Interviewer: A proline in a cysteine-flanked loop stands out on our target, an FmdB family regulatory protein from Pseudomonadota. The binder is an antibody Fv, numbered sequentially along each chain.

Target: MTQFLHNFVCFDCQISFKRPATSNSATGSAHLPESELAHNCPNCGHKMAFMGRNFATPSKADNSAWLAAKCLWEAGFRYSGSGYHSDPRLPRTKQEAAAFVEQNPKHAQRIGQPSNWSKYA

Starting design: VH: EVQLQQSGAELVRPGALVKLSCKASGFSISKKRTHWVKQRPEQGLELIGWIVPKYDKTIYDPKFQDKASITADTSSNTAYLQLSSLTSEDTAVYYCARAGPDSLAYWGQGTTLTVSS VL: DIKMTQSPSSMSASLGESVTITCKASRDIYNLLSWYQQKPWKSPKTLIYYADNLADGVPSRFSGSGSGQDYSLTISSLESDDTATYYCLQVDSDLVTFGSGTKLELK

This is the structural model for those sequences.
Amino acid sequence: MTQFLHNFVCFDCQISFKRPATSNSATGSAHLPESELAHNCPNCGHKMAFMGRNFATPSKADNSAWLAAKCLWEAGFRYSGSGYHSDPRLPRTKQEAAAFVEQNPKHAQRIGQPSNWSKYA
Amino acid sequence: EVQLQQSGAELVRPGALVKLSCKASGFSISKKRTHWVKQRPEQGLELIGWIVPKYDKTIYDPKFQDKASITADTSSNTAYLQLSSLTSEDTAVYYCARAGPDSLAYWGQGTTLTVSS
Amino acid sequence: DIKMTQSPSSMSASLGESVTITCKASRDIYNLLSWYQQKPWKSPKTLIYYADNLADGVPSRFSGSGSGQDYSLTISSLESDDTATYYCLQVDSDLVTFGSGTKLELK
Repeated sequence: MTQFLHNFVCFDCQISFKRPATSNSATGSAHLPESELAHNCPNCGHKMAFMGRNFATPSKADNSAWLAAKCLWEAGFRYSGSGYHSDPRLPRTKQEAAAFVEQNPKHAQRIGQPSNWSKYA
Repeated sequence: EVQLQQSGAELVRPGALVKLSCKASGFSISKKRTHWVKQRPEQGLELIGWIVPKYDKTIYDPKFQDKASITADTSSNTAYLQLSSLTSEDTAVYYCARAGPDSLAYWGQGTTLTVSS
Repeated sequence: DIKMTQSPSSMSASLGESVTITCKASRDIYNLLSWYQQKPWKSPKTLIYYADNLADGVPSRFSGSGSGQDYSLTISSLESDDTATYYCLQVDSDLVTFGSGTKLELK
């Protein structure tokens, strides 16, 4: 019996925690595009964004990396799965993120629903 | 430097109302939970509730829903705890805190409230 | 609502000994647990966060462990300055819950 924990982030607080994404641990998956479970930020109470298992949390002070991650998450990118692909690696700076989203509409990691963080409840 | 500075000690009569304050510096209370915690003499810590002004969100432990009112003024970066219908059971030290699972958890120095006839 | 069962409620120990304080949650809290030290007439001070991360400025003789529902704080090589009350806190739910506390006195 193995349960995968996934990274959930609060873009306002720039923090990440690993929590379950499914209620049934026997059927947990590393490849989820979205979470079945909601988790709230312990710091501010905002609903946390599901990033996926492979998300590498930026340092709290790295605002550019956090803004990039937010931009990508809003466009439907998820850090899920262990599949091999030839698509470009996801950018880690704000300056690169918007163009990357526009240039990569069919990216292999673009598996989630587009969202708007300010309205995400 | 992140700090929480609480208002001074209060001596009040039963049935009165008191409003305690917690002024933050080094961060904005608008986007963070500010918790209020009660500790009666020789007793443990109890959550009263918390507030996040940006989301207009206030949570109370059910034991305090009819006792406490938590508010905030973001222009002064100050959270408030109002306690009503005071009894001897309300005699305690009250803390404000920004508790979380990261290294930024901070506690105020506490405010002693004494309810005495 | 998550119940935190902390034990023991009090203990005495000698200088240089090792002691362990436990907290059990009523459900898995995914390491979202902190430990606090409170000395008389002082506000609580964070020792451990996220179950096993030592807070800045805290001596390495403090350590946290556990997962799921079961968490422990271990204090090795006890010093007289460790006389205090210790609390756990879960922050996995919106209604954050403290343990009942453990008073530690040195003999």

How do they meet?

Designer: Every structure and binding effect here is computed, not measured. Heavy Arg33 lies along that target loop, Cys41 to Cys44, hydrogen-bonding to its backbone. Heavy Lys54 and Tyr55 reach target Asp12, while the light chain covers target Phe17, Arg19 and Pro20.

Interviewer: Take heavy A99N and P101D with light V91A. What do the original residues touch?

Designer: All three meet target Pro42, heavy Ala99 only faintly, and heavy Pro101 also rests on target Phe17. The variant is a large predicted loss, with no reliable placement on the target. Removing so much nonpolar contact around Pro42 at once may be responsible.

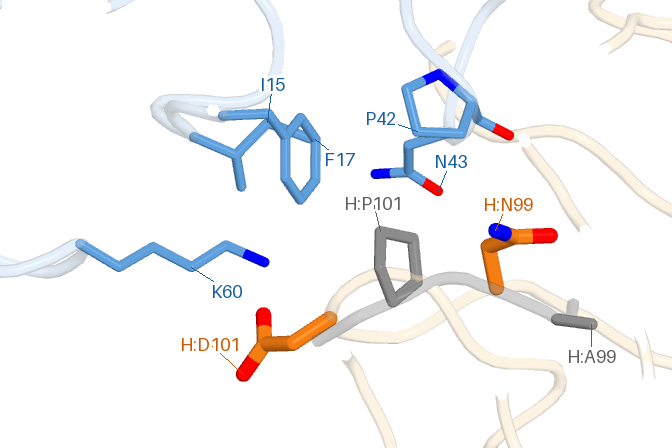
Heavy P101D and A99N near target Phe17, Pro42 and Asn43, with old side chains gray, new ones orange and target residues blue. Here and below, any dashes link polar atoms that lie close in one sampled model; the description keeps to bonds found in a majority of the models.

Interviewer: What about heavy P101D with heavy S103G?

Designer: Heavy Pro101 sits against target Phe17 and Pro42, while heavy Ser103 has no lasting contact. The modelled interface improves, making this the best design so far. Heavy Asp101 hydrogen-bonds to target Asn43 and forms a salt bridge with target Lys60. That charge pairing plausibly helps, though heavy Gly103, which touches nothing steadily, could contribute through loop flexibility.

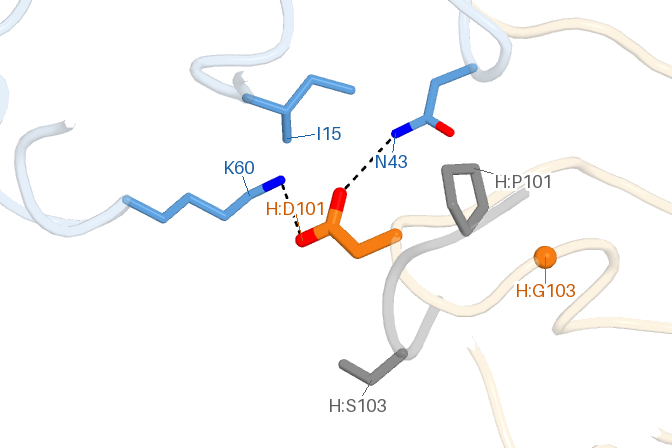
Heavy P101D and S103G with target Ile15, Asn43 and Lys60.

Interviewer: And heavy W50K and K54H with light D94G?

Designer: Heavy Trp50 grazes target Gly45, heavy Lys54 pairs with target Asp12, and light Asp94 hydrogen-bonds to target Asn40. This comes out far behind in the prediction, with no dependable pose. Histidine is shorter than lysine and mostly uncharged, and glycine has no side chain, so both polar links are probably forfeited.

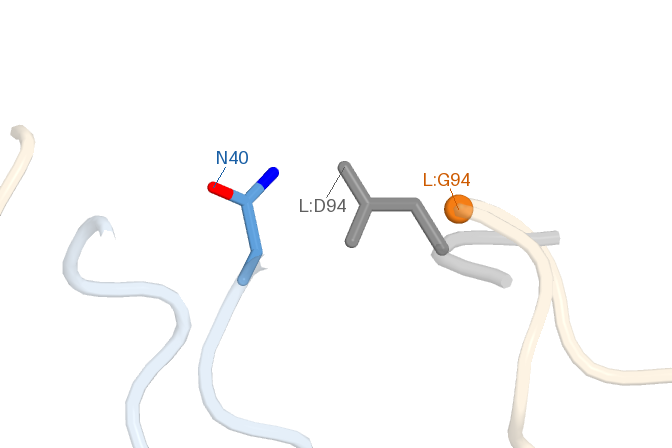
Light D94G beside target Asn40.

Interviewer: Suppose heavy R33E joins light L32F and Y50W.

Designer: Heavy Arg33 bonds to the backbone of target Cys41 and Pro42. Light Leu32 and Tyr50 lean on target Phe17, with the leucine also reaching target Arg19. The variant is expected to be a much weaker binder, and its position is uncertain. Glutamate cannot donate hydrogen bonds to backbone carbonyls, and the larger rings may crowd Phe17.

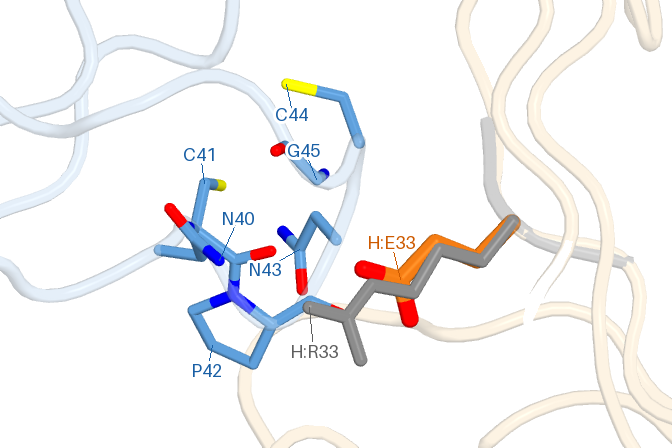
Heavy R33E along target Asn40 to Gly45.

Interviewer: How does heavy R33S fare with heavy A99V?

Designer: Heavy Arg33 spans the cysteine loop, and heavy Ala99 now touches target Asn43. The modelled interface deteriorates sharply, leaving no trustworthy arrangement. Serine is probably too short to replace arginine's grip, though valine's branching could also interfere.

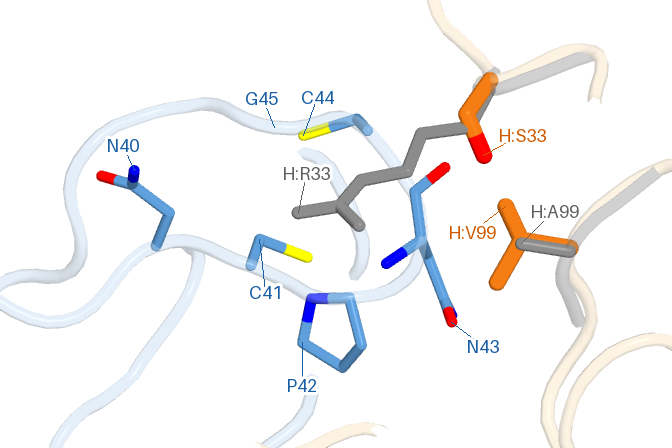
Heavy R33S and A99V near target Cys41, Pro42 and Asn43.

Interviewer: Consider heavy K57L and G100K.

Designer: Heavy Lys57 hydrogen-bonds to the backbone of target Gly45, and heavy Gly100 brushes target Asn43. The result is a large predicted loss, without a settled pose. Leucine's side chain cannot make that bond, and lysine may not fit where glycine sat.

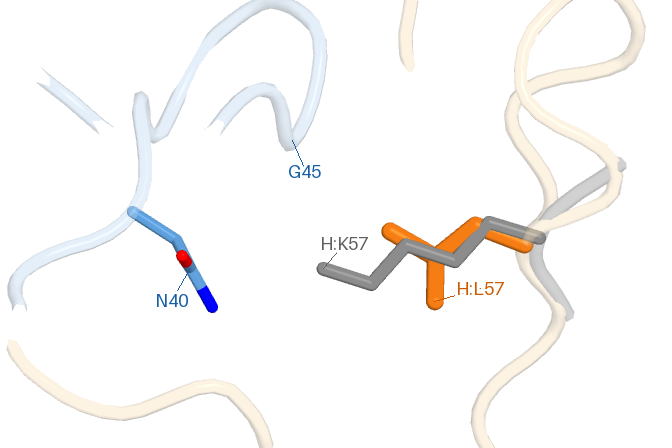
Heavy K57L near target Asn40 and Gly45.

Interviewer: What happens with heavy K32L, A99N and D101T?

Designer: Heavy Lys32 skims target Cys13, Asn43 and Cys44. Heavy Ala99 meets Asn43, and heavy Asp101 engages both Asn43 and target Lys60. The variant falls far behind in the prediction and cannot be placed reliably. Threonine lacks the charge to pair with Lys60, which is one possible cause among these changes.

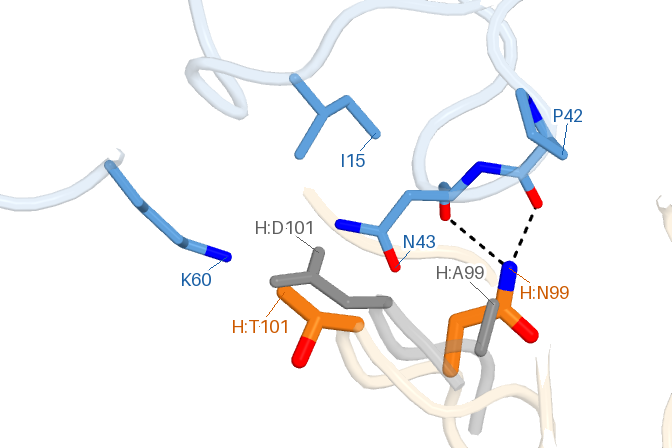
Heavy D101T and A99N with target Pro42, Asn43 and Lys60.

Interviewer: What of light L32F and D92N?

Designer: Light Leu32 contacts target Phe17 and Arg19, and light Asp92 holds Arg19 through a salt bridge and a backbone hydrogen bond. A much weaker binder is expected, with no convincing pose. Asparagine gives up the charge while adding little surface, and phenylalanine may be too bulky beside Phe17.

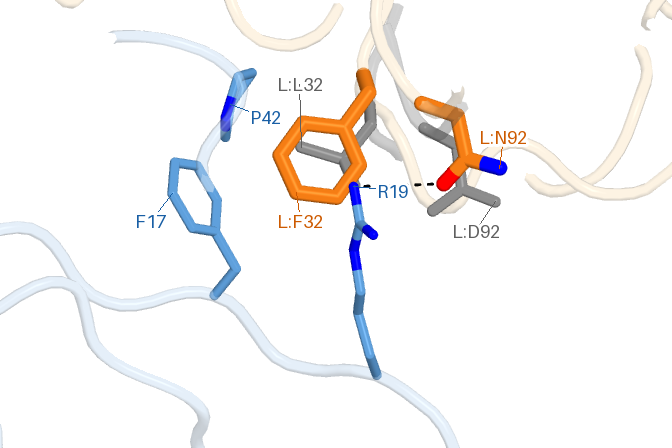
Light L32F and D92N beside target Phe17, Arg19 and Pro42.

Interviewer: And heavy G100R with light D92L?

Designer: Heavy Gly100 just reaches target Asn43, and light Asp92 pairs with target Arg19. The modelled interface deteriorates badly, and no position is well supported. Both long replacements for this glycine accompany losses, suggesting limited room, but leucine's inability to pair with Arg19 may matter too.

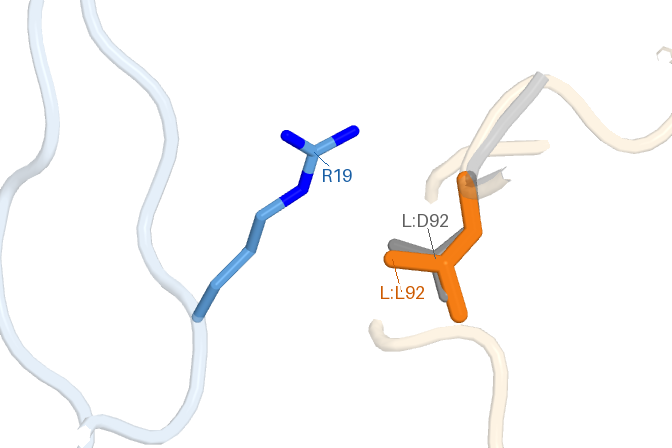
Light D92L next to target Arg19.

Interviewer: How about heavy V52T and A99N with light D92Y?

Designer: Heavy Val52 lightly touches target Cys44, heavy Ala99 rests on target Asn43, and light Asp92 has its salt bridge to target Arg19. This is a predicted gain, and all three changes carry forward. Heavy Thr52 sits against Cys44 and hydrogen-bonds to its backbone, heavy Asn99 stays against Asn43, and light Tyr92 lies on Arg19 and target His39. Heavy Trp50 settles onto target Gly45, while heavy Asp101 loses its hydrogen bond to Asn43.

Threonine offers a hydroxyl at about valine's size, and tyrosine's broad ring may compensate for the lost charge. No change earns sole credit, but evidently neither A99N nor losing that salt bridge rules out a gain.

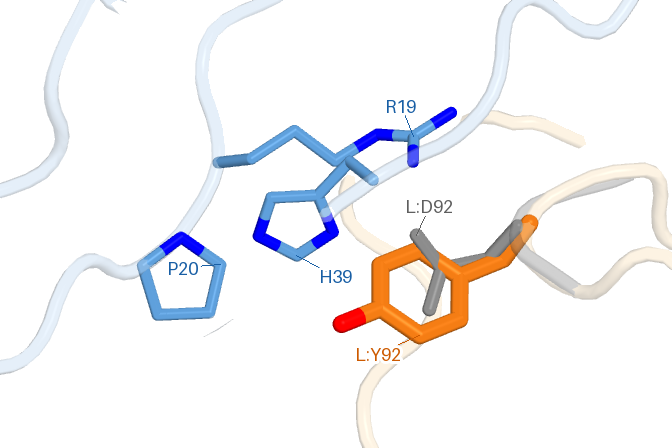
Light D92Y with target Arg19, Pro20 and His39.

Interviewer: Take heavy R33K, Y55L and N99D.

Designer: Heavy Arg33 grips the cysteine loop, and heavy Asn99 touches target Asn43. Heavy Tyr55 hydrogen-bonds to target Asp12 and covers target Cys44 and His46. The variant comes out far behind in the prediction, lacking a reliable pose. Lysine keeps the charge but not arginine's flat, branched set of hydrogen-bond donors, which may matter here. Losing tyrosine's ring and hydroxyl, or adding an acid near the loop, could also hurt.

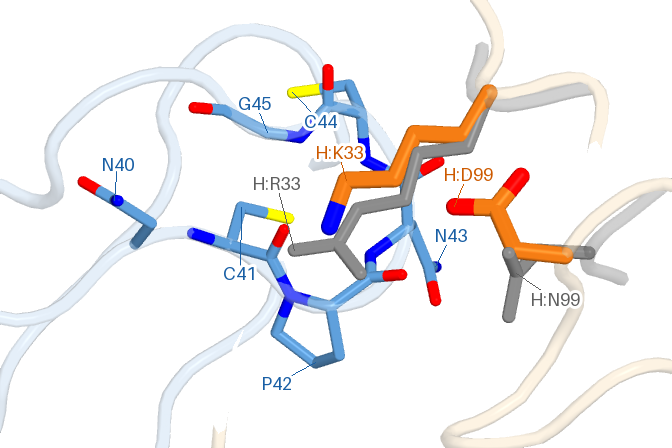
Heavy R33K and N99D along target Asn40 to Gly45.

Interviewer: What about heavy N99T with light Y30K and Y92F?

Designer: Heavy Asn99 meets target Asn43, light Tyr30 covers target Leu5 and Pro20, and light Tyr92 contacts target Arg19 and His39. It is a large predicted loss, with the placement unresolved. Lysine seems a poor substitute for a ring over nonpolar Leu5 and Pro20, though the other changes cannot be excluded.

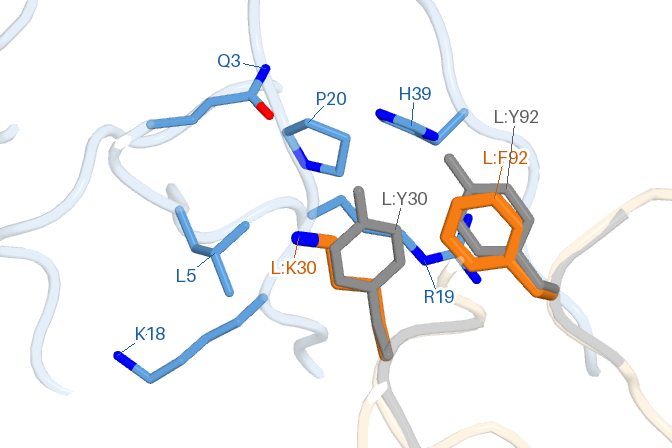
Light Y30K and Y92F near target Leu5, Arg19, Pro20 and His39.

Interviewer: And heavy S30T with heavy L104M?

Designer: Neither original residue touches the target consistently. The variant is expected to be a stronger binder and becomes the best design so far. The new residues make no steady contact either, so their own contacts do not explain it. Elsewhere, heavy Asn99 gains a hydrogen bond to the backbone of target Pro42, and the backbones of heavy Gly100 and Asp101 bond to target Asn43, while light Leu32 leaves target Arg19. The changes may act indirectly, reseating the heavy CDR3 loop.

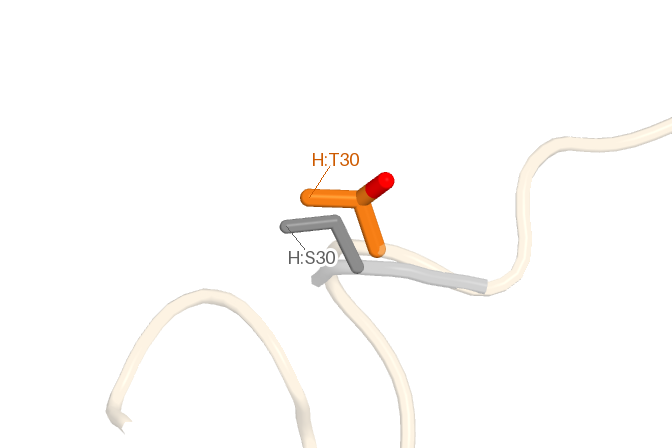
Heavy S30T, with no target residue close enough to draw.

Interviewer: Suppose heavy T52V comes with light L32W and V91Q.

Designer: Heavy Thr52 bonds to the backbone of target Cys44, light Leu32 touches target Phe17, and light Val91 rests on target Pro42. The modelled interface deteriorates greatly. Heavy Val52 still touches Cys44 but loses the hydrogen bond. Light Trp32 reaches Phe17 and target Arg19, while light Gln91 only grazes Arg19 and Pro42. Heavy Asn99 and Gly100 lose their hydrogen bonds to the loop, and heavy Lys32 slips off target Asn43. The larger light-chain residues may be nudging the target out of position.

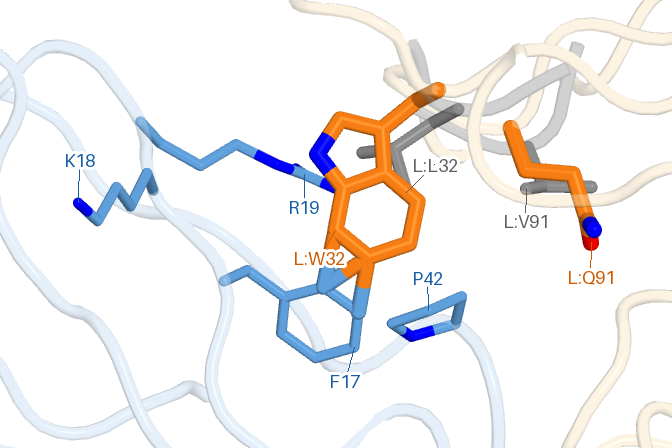
Light L32W and V91Q with target Phe17, Arg19 and Pro42.

Interviewer: How do heavy K57Q and light Y30L fare?

Designer: Heavy Lys57 bonds to the backbone of target Gly45, and light Tyr30 lies over target Leu5 and Pro20. A much weaker binder is expected, with no secure pose. Glutamine is shorter than lysine and uncharged, and leucine offers less surface than tyrosine, so either could loosen its contact.

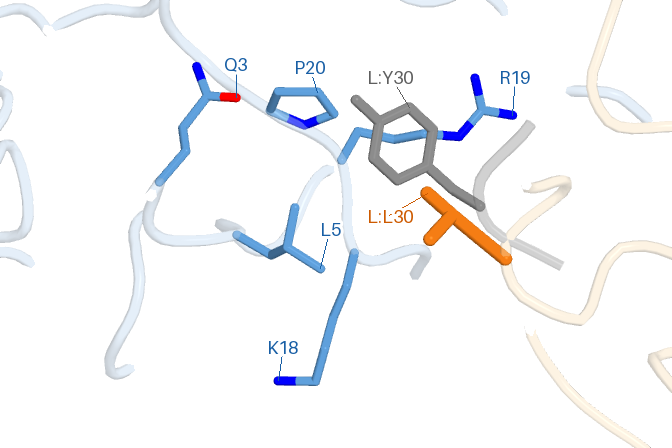
Light Y30L near target Leu5, Arg19 and Pro20.

Interviewer: Which design is best overall?

Designer: The one carrying heavy S30T, V52T, A99N, P101D, S103G and L104M with light D92Y. It comes out far ahead of the start in the prediction, with a confidently modelled interface.

Final design: VH: EVQLQQSGAELVRPGALVKLSCKASGFSITKKRTHWVKQRPEQGLELIGWITPKYDKTIYDPKFQDKASITADTSSNTAYLQLSSLTSEDTAVYYCARNGDDGMAYWGQGTTLTVSS VL: DIKMTQSPSSMSASLGESVTITCKASRDIYNLLSWYQQKPWKSPKTLIYYADNLADGVPSRFSGSGSGQDYSLTISSLESDDTATYYCLQVYSDLVTFGSGTKLELK

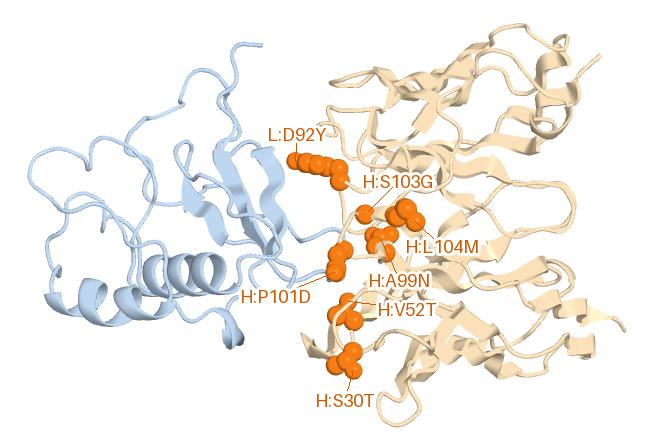
The whole final complex, target pale blue and binder pale orange, with side chains that differ from the start as orange spheres.

Interviewer: What does this target want from a binder?

Designer: The predictions favor hydrogen bonds along the target's Cys41 to Gly45 loop, supplied by heavy Arg33, Thr52, Lys57 and Asn99 and the backbones of heavy Gly100 and Asp101. Around it, they favor heavy Lys54 and Tyr55 at target Asp12, heavy Asp101 near target Lys60, and light Asp94 at target Asn40.

From the light chain they favor shape-matched packing: Tyr30 over target Leu5 and Pro20, Leu32 and Tyr50 on target Phe17, Val91 on target Pro42, and Tyr92 across target Arg19 and His39.

They argue against replacing heavy Arg33 or Lys57, putting long basic side chains at heavy position 100, enlarging light Leu32, or replacing light Tyr30 or Val91. Because the changes come in groups, each preference remains an inference.